A single tyrosine stands out on the surface targeted here, because nearly everything around it is charged. It lies on a strand of the DUF5655 domain-containing protein, a bacterial protein, and glutamates crowd that strand on both sides. The structures were all modelled, and every effect reported here was judged from how a structure prediction model scored the interface, not from an experiment.

Target sequence: MRSIVEYLERVQILIKELSRVEIERYEEQVLSEERGNLRIRLRFFDNSLLEISEAIHIMKETFTWLSYRYHYQNPDGSIIFRYDNTPHHPDVDTYPDHKHVGESVINAARPGIEKVLSEVKEHIKSKG

Starting minibinder, the first parent sequence: MRADYRVTFRFENGTVVTEDFPGIDPDDLRRELARIVARVPGSPHVRVPEQVPLPARLFSHTVPVTDDGEEVRITIDIERID

Structure prediction before any mutation:
């Protein structure tokens, strides 16, 4: 994968293949061949919500996520999990990368959109 | 799936062009967008992704284009209005 446009197109395919989900917001910005922003808001059939935000820099085939946030919540707005790299938790081993599970913060590397979608699907499946 | 869409082109110089597409499916809308984009100055640098538009309530795509030797941004907003 060599460009932001190519990456954004692959994300669109991944989201388009989802079933029983409403895409409430799909925002993308191509700043250059190597720089882009992405913001997606997905409402699943059980009314749970996933928000995806990414700021990406590609340099010589190396992807760097300058920032990311994958936030999954119940219909009432309470958090189920969130992955982000906001540097507010210097005590985790994966700093600045971390995961919120409810009110707890634990070690986690960036999972990527595909893994986050799988985790959401597993959460929904476990409720039913 | 067919829906009603409002497409807004926002140019960095402040120009805004809006058009409604009632009862259109996403593939037909993509073809209409490609035709419109082809008429924009500097359009050879603008790529309409094959998978756009998605059937989203709000889709927004911002891309740089070249106009008279200057790089400017355009934003394409696609909103479901049904």
């Amino acid at each position: 994968m060599r460009s932001i446009v190519e990456y954004l197109e692959r994300v669109q395919i991944l989201i388009k293949e989802l079933s029983r989900v409403e895409i409430e917001r799909y925002e993308e910005q191509v700043l250059s061949e190597e720089r882009g922003n992405l913001r997606i808001r997905l409402r699943f059939f059980d009314n749970s919500l996933l928000e995806i935000s990414e700021a990406i820099h590609i340099m010589k085939e190396t992807f760097t996520w300058l920032s990311y946030r994958y936030h999954y919540q119940n219909p009432d707005g309470s958090i189920i999990f969130r992955y982000d790299n906001t540097p507010h938790h210097p005590d985790v081993d994966t700093y600045p990368d971390h995961k919120h599970v409810g009110e707890s913060v634990i070690n986690a590397a960036r999972p990527g959109i595909e893994k986050v979608l799988s985790e959401v699907k597993e959460h929904i499946k476990s409720k039913g | 799936m067919r829906a009603d869409y409002r497409v807004t082109f926002r140019f960095e110089n402040g120009t805004v062009v809006t058009e409604d597409f009632p009862g259109i499916d996403p593939d037909d809308l993509r073809r209409e967008l490609a035709r419109i984009v082809a008429r924009v100055p500097g359009s050879p640098h603008v790529r309409v992704p094959e998978q756009v538009p998605l059937p989203a309530r709000l889709f927004s795509h911002t891309v740089p284009v070249t106009d008279d030797g200057e790089e400017v941004r355009i934003t394409i907003d696609i909103e479901r209005i049904d």

The tyrosine is the target's Y26. Its strand runs from E22 to L31, and a neighboring helix adds E9, Q12, I13 and K16. In the starting model, the binder's third strand (L58 to P64) paired with the target strand through backbone hydrogen bonds, while the binder loop before it reached the helix. Binder F59 packed against Y26, and binder R57 formed a salt bridge with target E22.

Round 1 tested Q51T/H61G. Binder Q51, in the loop, packed against target Q12 and I13; H61, on the third strand, packed against target E28 and hydrogen-bonded to it. The pair was predicted to be strongly damaging, and the parent sequence stayed as it was. The model gave no trustworthy placement for either new residue. Glycine has no side chain with which to replace the histidine's bond to E28, which may be part of the reason.

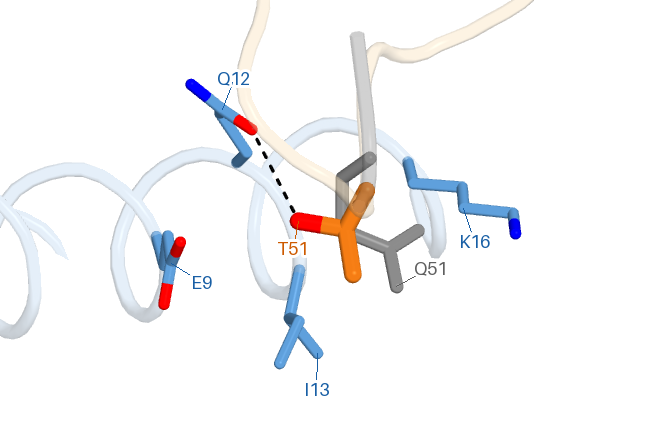
Q51T near target E9, Q12, I13 and K16, with the old side chain gray, the new one orange and the target blue. Dashes in these pictures mark polar contacts in a single prediction; only those that persist from model to model count as bonds in the text.

Round 2 tested L58F/V63Q, both on the third strand. L58 met the target mainly through backbone hydrogen bonds with E24 and Y26, and V63 only grazed V30. Predicted affinity increased greatly, and both changes were carried into the parent sequence. F58 now packed against target R25 and E27 and kept its backbone bond with Y26, though not the one with E24. Q63 touched V30 as lightly as before, while binder R47 gained a salt bridge with target E9. An aromatic ring probably suits the arginine side chain of R25, but the two changes were never separated.

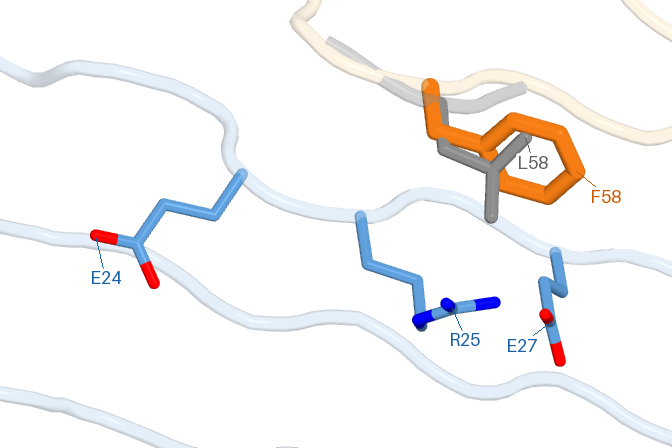
L58F beside target E24, R25 and E27.

Round 3 tested F59I/H61Y. In the new parent sequence, F59 packed against target Y26 and E28, and H61 still packed against and hydrogen-bonded to E28. The pair was predicted to be severely harmful and was dropped. I59 ended up beside Q29, with backbone bonds to E28 and V30, and Y61 moved to L31, so both residues sat farther along the target strand. Isoleucine offers no aromatic ring to Y26, a plausible cause of part of the loss.

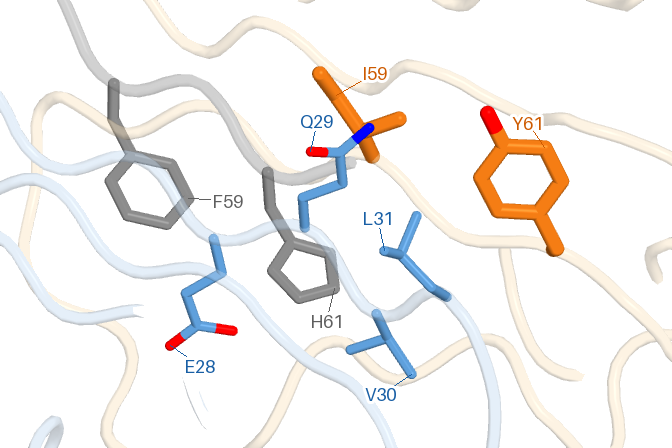
F59I and H61Y near target E28, Q29, V30 and L31, with the old binder laid onto the new pose.

Round 4 tested F59N/T62W. F59 had the same packing against Y26 and E28, while T62 paired with E28 and V30 through its backbone and rested its side chain on Q29. Predicted affinity decreased sharply, leaving the parent sequence unchanged. No reliable contacts could be read for N59 or W62. Asparagine is small and polar where a large aromatic had met Y26, and tryptophan is far bulkier than threonine; either could have disturbed the strand.

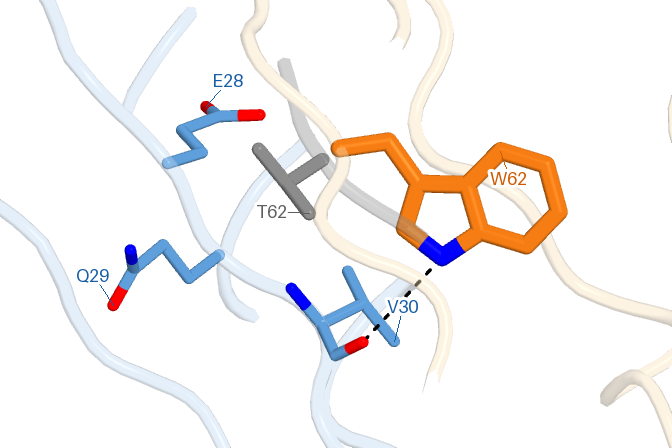
T62W near target E28, Q29 and V30.

Round 5 tested P49S/T62S. P49, in the loop, made only slight contact with target Q12 and E28; T62 had its backbone bonds to E28 and V30 and its packing on Q29. The pair was predicted to be advantageous, a plain gain short of the one in round 2, and both changes joined the parent sequence. S49 hydrogen-bonded to target E9 and Q12, while S62 kept the backbone bonds but gave up Q29. Binder R30 now packed on K16, and P53 on Q12 and I15. A small polar residue at 49 seems to suit the polar helix side chains, though the pair does not show which change mattered more.

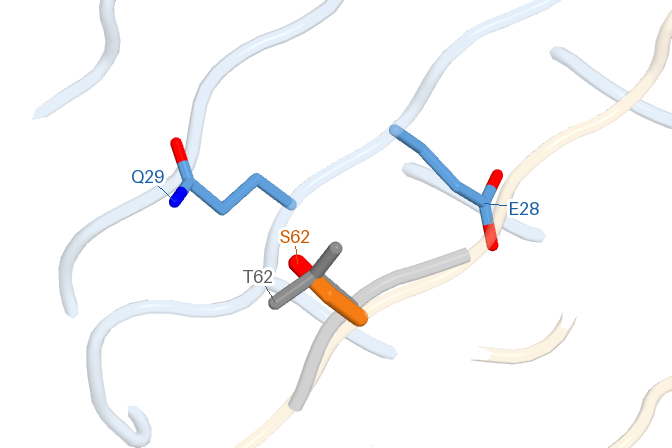
T62S near target E28 and Q29.

Round 6 tested R57I/F59I. R57 packed on target E22 and E24, with a salt bridge to E22 and a backbone bond to I23; F59 packed on Y26. The pair was predicted to be severely damaging and was not kept. The binder shifted: I57 now lay against E27, I59 lay against Q29, and F58 lost its contacts with R25 and E27. Isoleucine carries no charge to answer E22, which probably contributed.

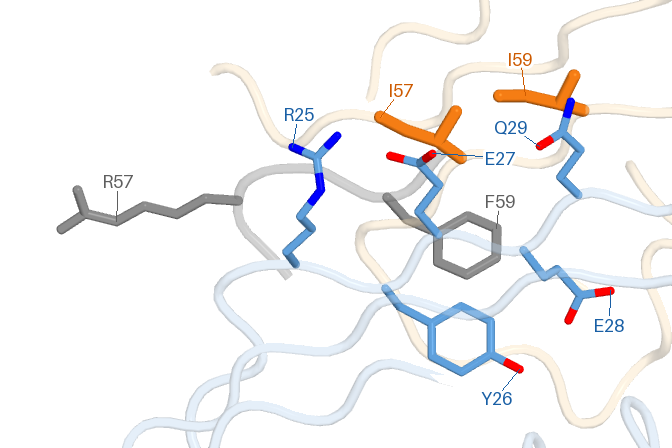
R57I and F59I near target R25, Y26, E27, E28 and Q29, with the old binder laid onto the new pose.

Round 7 tested H61N/V72L. H61 held its packing and hydrogen bond at target E28, whereas V72, on the fourth strand, had no steady contact with the target. Predicted affinity decreased heavily, so the parent sequence stood. Neither new residue was placed with confidence. Asparagine is smaller than histidine and may not fill the same space beside E28.

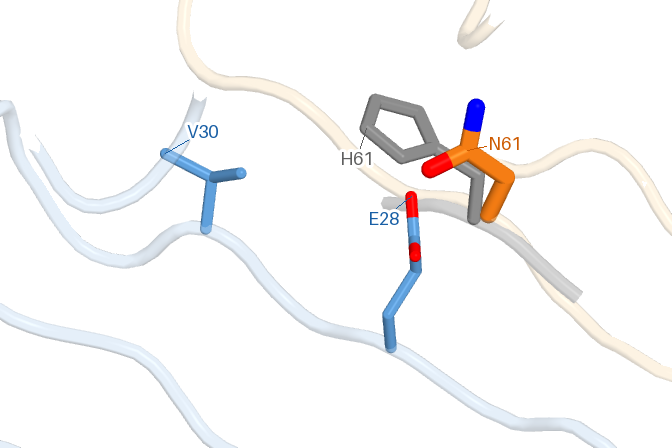
H61N near target E28 and V30, with the variant laid onto the earlier pose.

Round 8 tested R30K/P53A. R30, on the first helix, packed on target K16 despite the like charge, and P53 covered Q12, I15, K16 and Y26. The pair was predicted to be harmful, though not drastically, and was set aside. K30 and A53 both lost steady contact with the target, and Q51 lost its hydrogen bond to K16; F58 regained a backbone bond with E24. Alanine is smaller than proline and probably covered less of the helix and Y26.

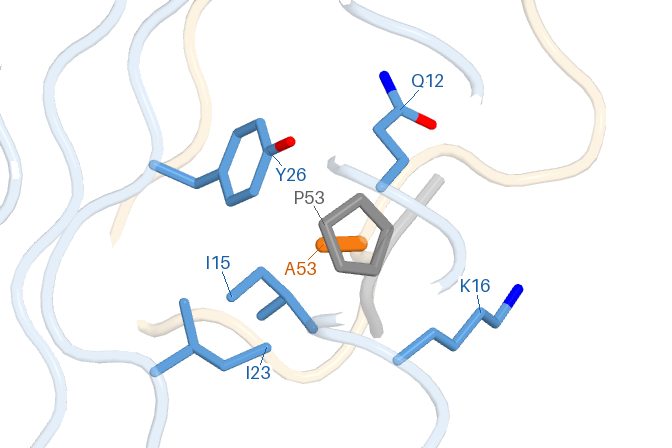
P53A near target Q12, I15, K16, I23 and Y26.

Round 9 tested D25S/D82N, two loop positions without steady target contact. Predicted affinity decreased moderately, and the parent sequence was retained. The new residues did not touch the target either. Elsewhere, F58 gained a backbone bond with E24 and binder R80 a salt bridge with E22, while R30 lost K16 and P53 lost I15. The contacts do not explain the result.

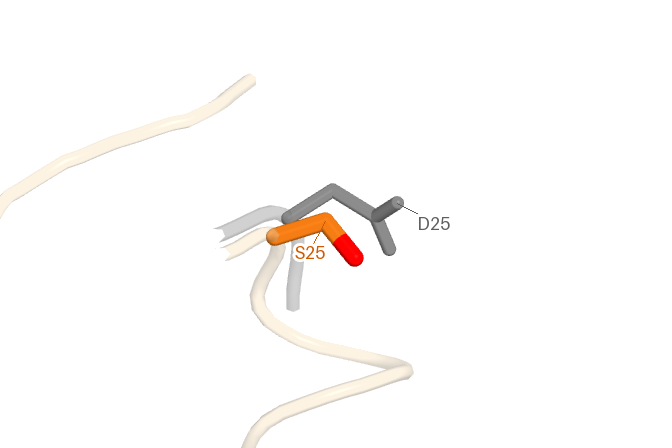
D25S, with no target residue close enough to be drawn.

Round 10 tested S62N/R73L. S62 made backbone bonds with target E28 and V30, and the side chain of R73, on the fourth strand, hydrogen-bonded to the backbone of V30. The pair was predicted to be very harmful and went no further. The binder shifted, N62 only brushed L31, and L73 had no steady contact. Leucine cannot form the hydrogen bond that arginine had made, which likely accounts for some of the loss.

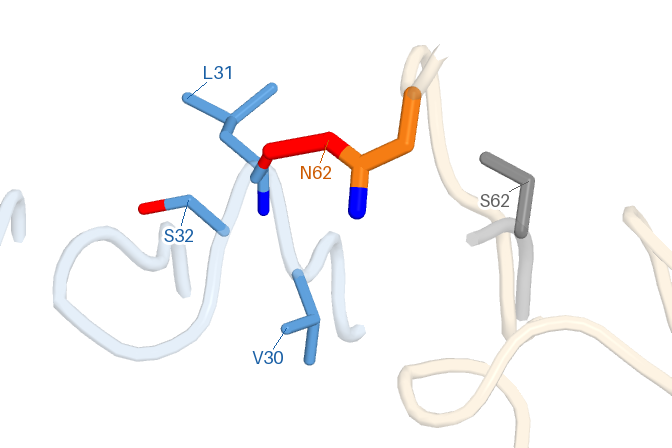
S62N near target V30, L31 and S32, with the old binder laid onto the new pose.

Round 11 tested E50D/Q51N, neighbors in the loop. E50 hardly met K16, while Q51 packed on I13 and hydrogen-bonded to K16. A large drop in predicted affinity followed, and the parent sequence held. D50 gained a backbone hydrogen bond to K16, and N51 packed on Q12 and I13 but lost its own bond to K16. The binder also shifted, costing R57 its packing on E22. Asparagine is shorter than glutamine, so it may not have reached K16 as well.

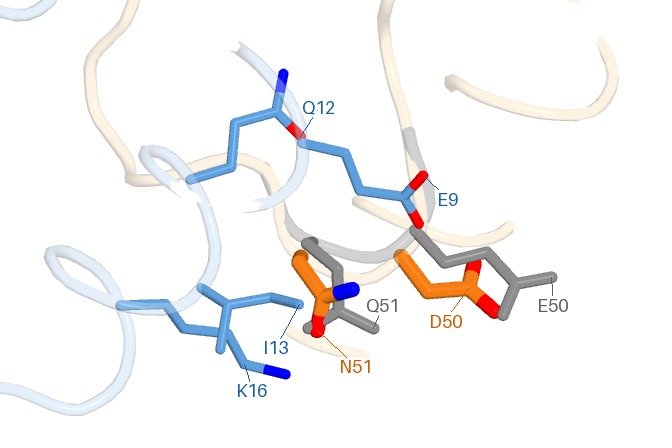
E50D and Q51N near target E9, Q12, I13 and K16.

Round 12 tested S49K/F58I. S49 hydrogen-bonded to E9 and Q12, and F58 packed on R25 and E27 with a backbone bond to Y26. The pair was predicted to be strongly damaging and was rejected. The model could not settle either residue against the target. Isoleucine lacks the aromatic ring that had met R25, one possible reason.

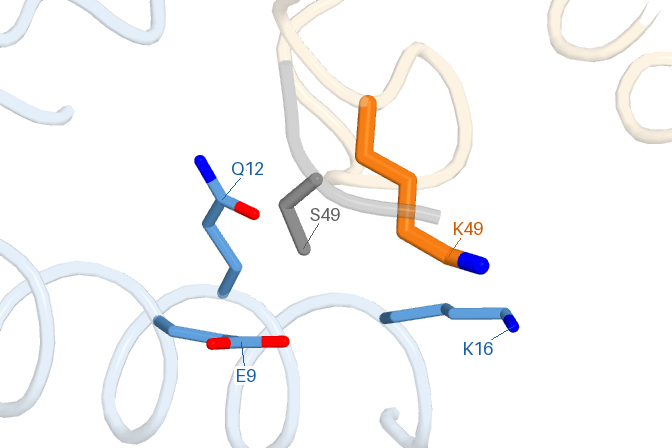
S49K near target E9, Q12 and K16, with the variant laid onto the earlier pose.

Round 13 tested V40S/Q51N. V40, in a loop, had no steady target contact; Q51 had its packing on I13 and its bond to K16. Predicted affinity again decreased sharply, and neither change was adopted. N51 packed on I13 and K16 without the hydrogen bond, S40 stayed clear of the target, and the binder shifted so that A56 moved from I23 to Y26. The shorter amide side chain is again a likely contributor.

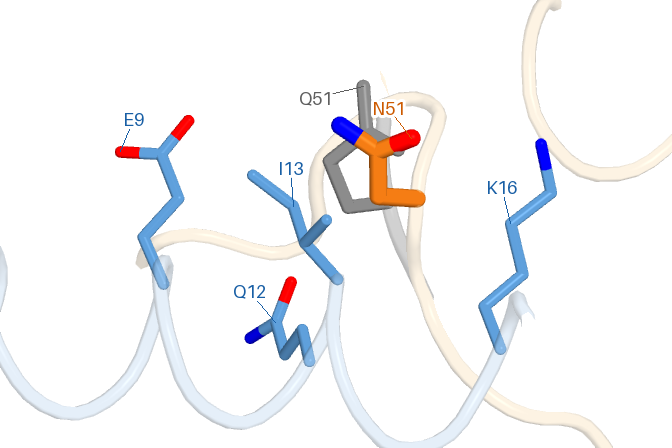
Q51N near target E9, Q12, I13 and K16.

Round 14 tested E50L/P53S. E50 made slight contact with K16, and P53 packed on Q12, I15, K16 and Y26. The pair was predicted to be severely harmful, and the parent sequence remained in place. No dependable contacts emerged for L50 or S53. Serine is smaller and more polar than proline, so it probably covers I15 and Y26 less well.

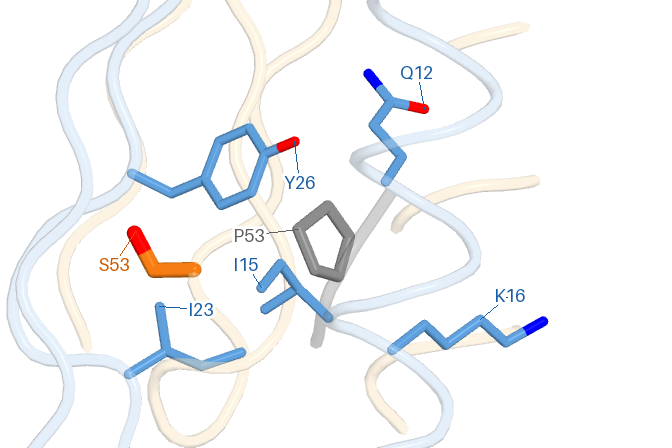
P53S near target Q12, I15, K16, I23 and Y26, with the variant laid onto the earlier pose.

Round 15 tested F58R/S62T. F58 packed on R25 and E27, and S62 bonded to E28 and V30 through its backbone. This was predicted to be highly damaging, so neither change was carried on. R58 kept the backbone bond to Y26 but lost the packing; T62 kept its backbone bonds and regained Q29. A positive charge placed near target R25 is a likely problem.

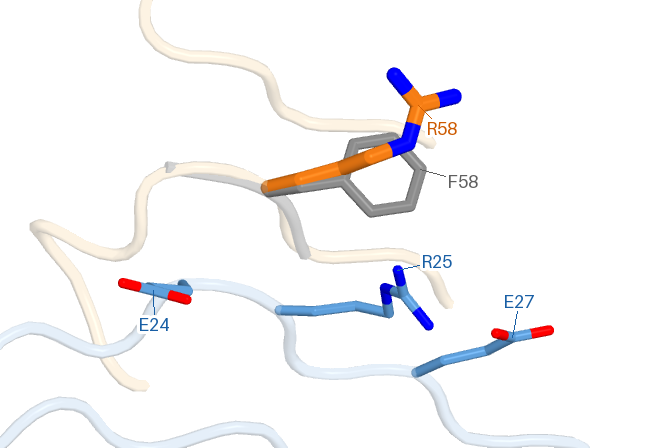
F58R near target E24, R25 and E27.

Round 16 tested A56G/S62G. A56 packed on target I23, and S62 held its two backbone bonds. Predicted affinity decreased greatly, and the parent sequence was kept. Neither glycine could be placed reliably. Losing the small side chain of A56 would remove its packing on I23, which may have contributed.

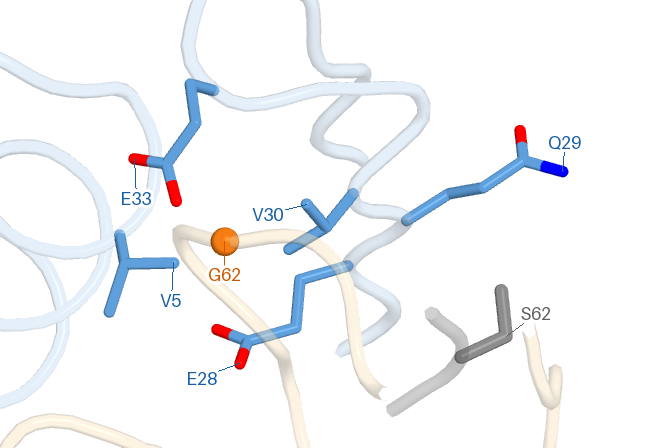
S62G near target V5, E28, Q29, V30 and E33, with the variant laid onto the earlier pose.

Round 17 tested R30K/F58W. R30 packed on K16, and F58 packed on R25 and E27. The pair was predicted to be harmful, to a moderate degree, and was discarded. W58 kept both packing contacts and the backbone bond to Y26, and added a hydrogen bond to E27. K30 stayed near K16 without packing on it, and P53 lost I15. The extra bond evidently did not compensate in the model, but the contacts do not show which change was to blame.

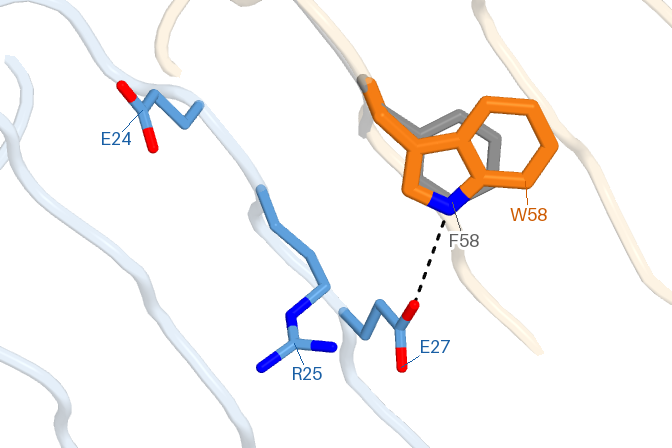
F58W near target E24, R25 and E27.

Round 18 tested R47L/Q51N. R47 packed on target V5, and Q51 on I13 with its bond to K16. The outcome was predicted to be severely damaging, and the parent sequence did not change. L47 still packed on V5 and added L8, but N51 lost the bond to K16 and the binder shifted. With the contact at 47 preserved, the shorter residue at 51 is the likelier weak point, though losing R47's charge near E9 could also matter.

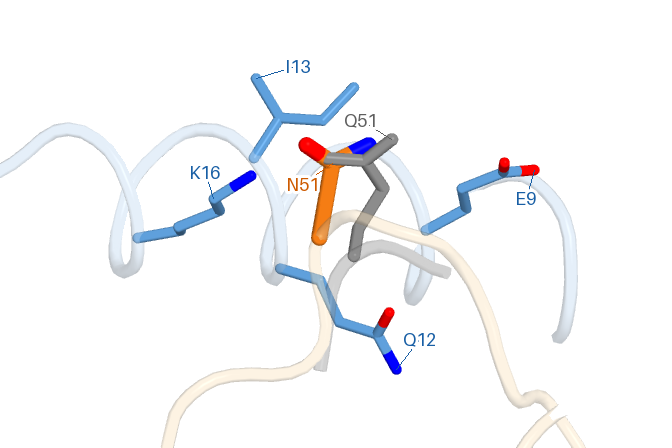
Q51N near target E9, Q12, I13 and K16, from the pair with R47L.

Round 19 tested Y5V/Q51N. Y5, on the first strand, had no steady target contact, while Q51 made its usual contacts with I13 and K16. Predicted affinity decreased steeply, and the pair was abandoned. Neither new residue had a credible placement. Valine is much smaller than tyrosine and might have weakened the binder's own packing, so the loss cannot be pinned on N51.

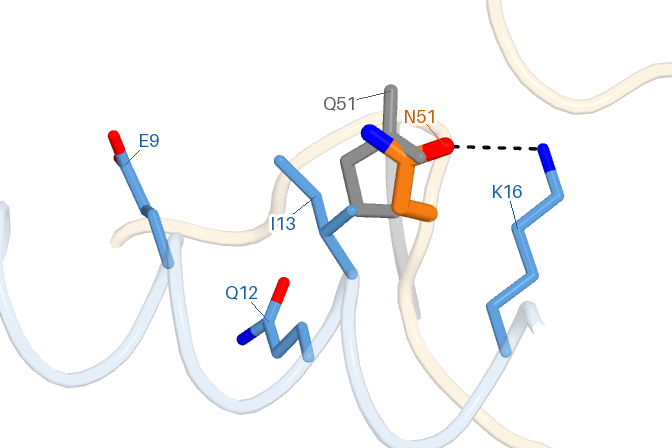
Q51N near target E9, Q12, I13 and K16, from the pair with Y5V.

The best design overall was therefore the parent sequence set in round 5, which carried P49S, L58F, T62S and V63Q. It was predicted to be far better than the starting design.

Final sequence: MRADYRVTFRFENGTVVTEDFPGIDPDDLRRELARIVARVPGSPHVRVSEQVPLPARFFSHSQPVTDDGEEVRITIDIERID

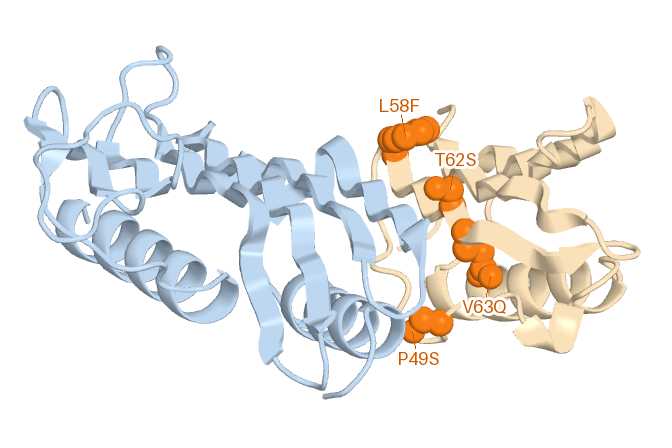
The whole final complex, with the target pale blue, the binder pale orange and the changed side chains as orange spheres.

What this target wanted, according to the predictions, was a binder strand paired along E22 to L31 and a loop fitted against the helix. At 58 they favored phenylalanine: isoleucine and arginine came with large losses and tryptophan with a smaller one, each alongside another change. At 59 an aromatic facing Y26 was favored over isoleucine or asparagine. H61, beside E28, had no successful replacement among glycine, tyrosine and asparagine. At 62 a small residue that keeps the backbone pairing looked best; serine came with a gain, while tryptophan, asparagine, threonine and glycine all appeared in losing pairs.

In the loop, the predictions favored a small polar residue at 49 for E9 and Q12, glutamine at 51 for I13 and K16, proline at 53 over the helix and Y26, and a positive charge at 57 for E22. Asparagine at 51 lost in all four of its pairings, the most consistent warning here. Arginine at 30 and 73 also seemed worth keeping. The things to avoid were a positive charge facing R25, shortened side chains at 51 and 53, and bulk at 62. Because every round changed two residues at once, these remain preferences of the model, not proven effects of single residues.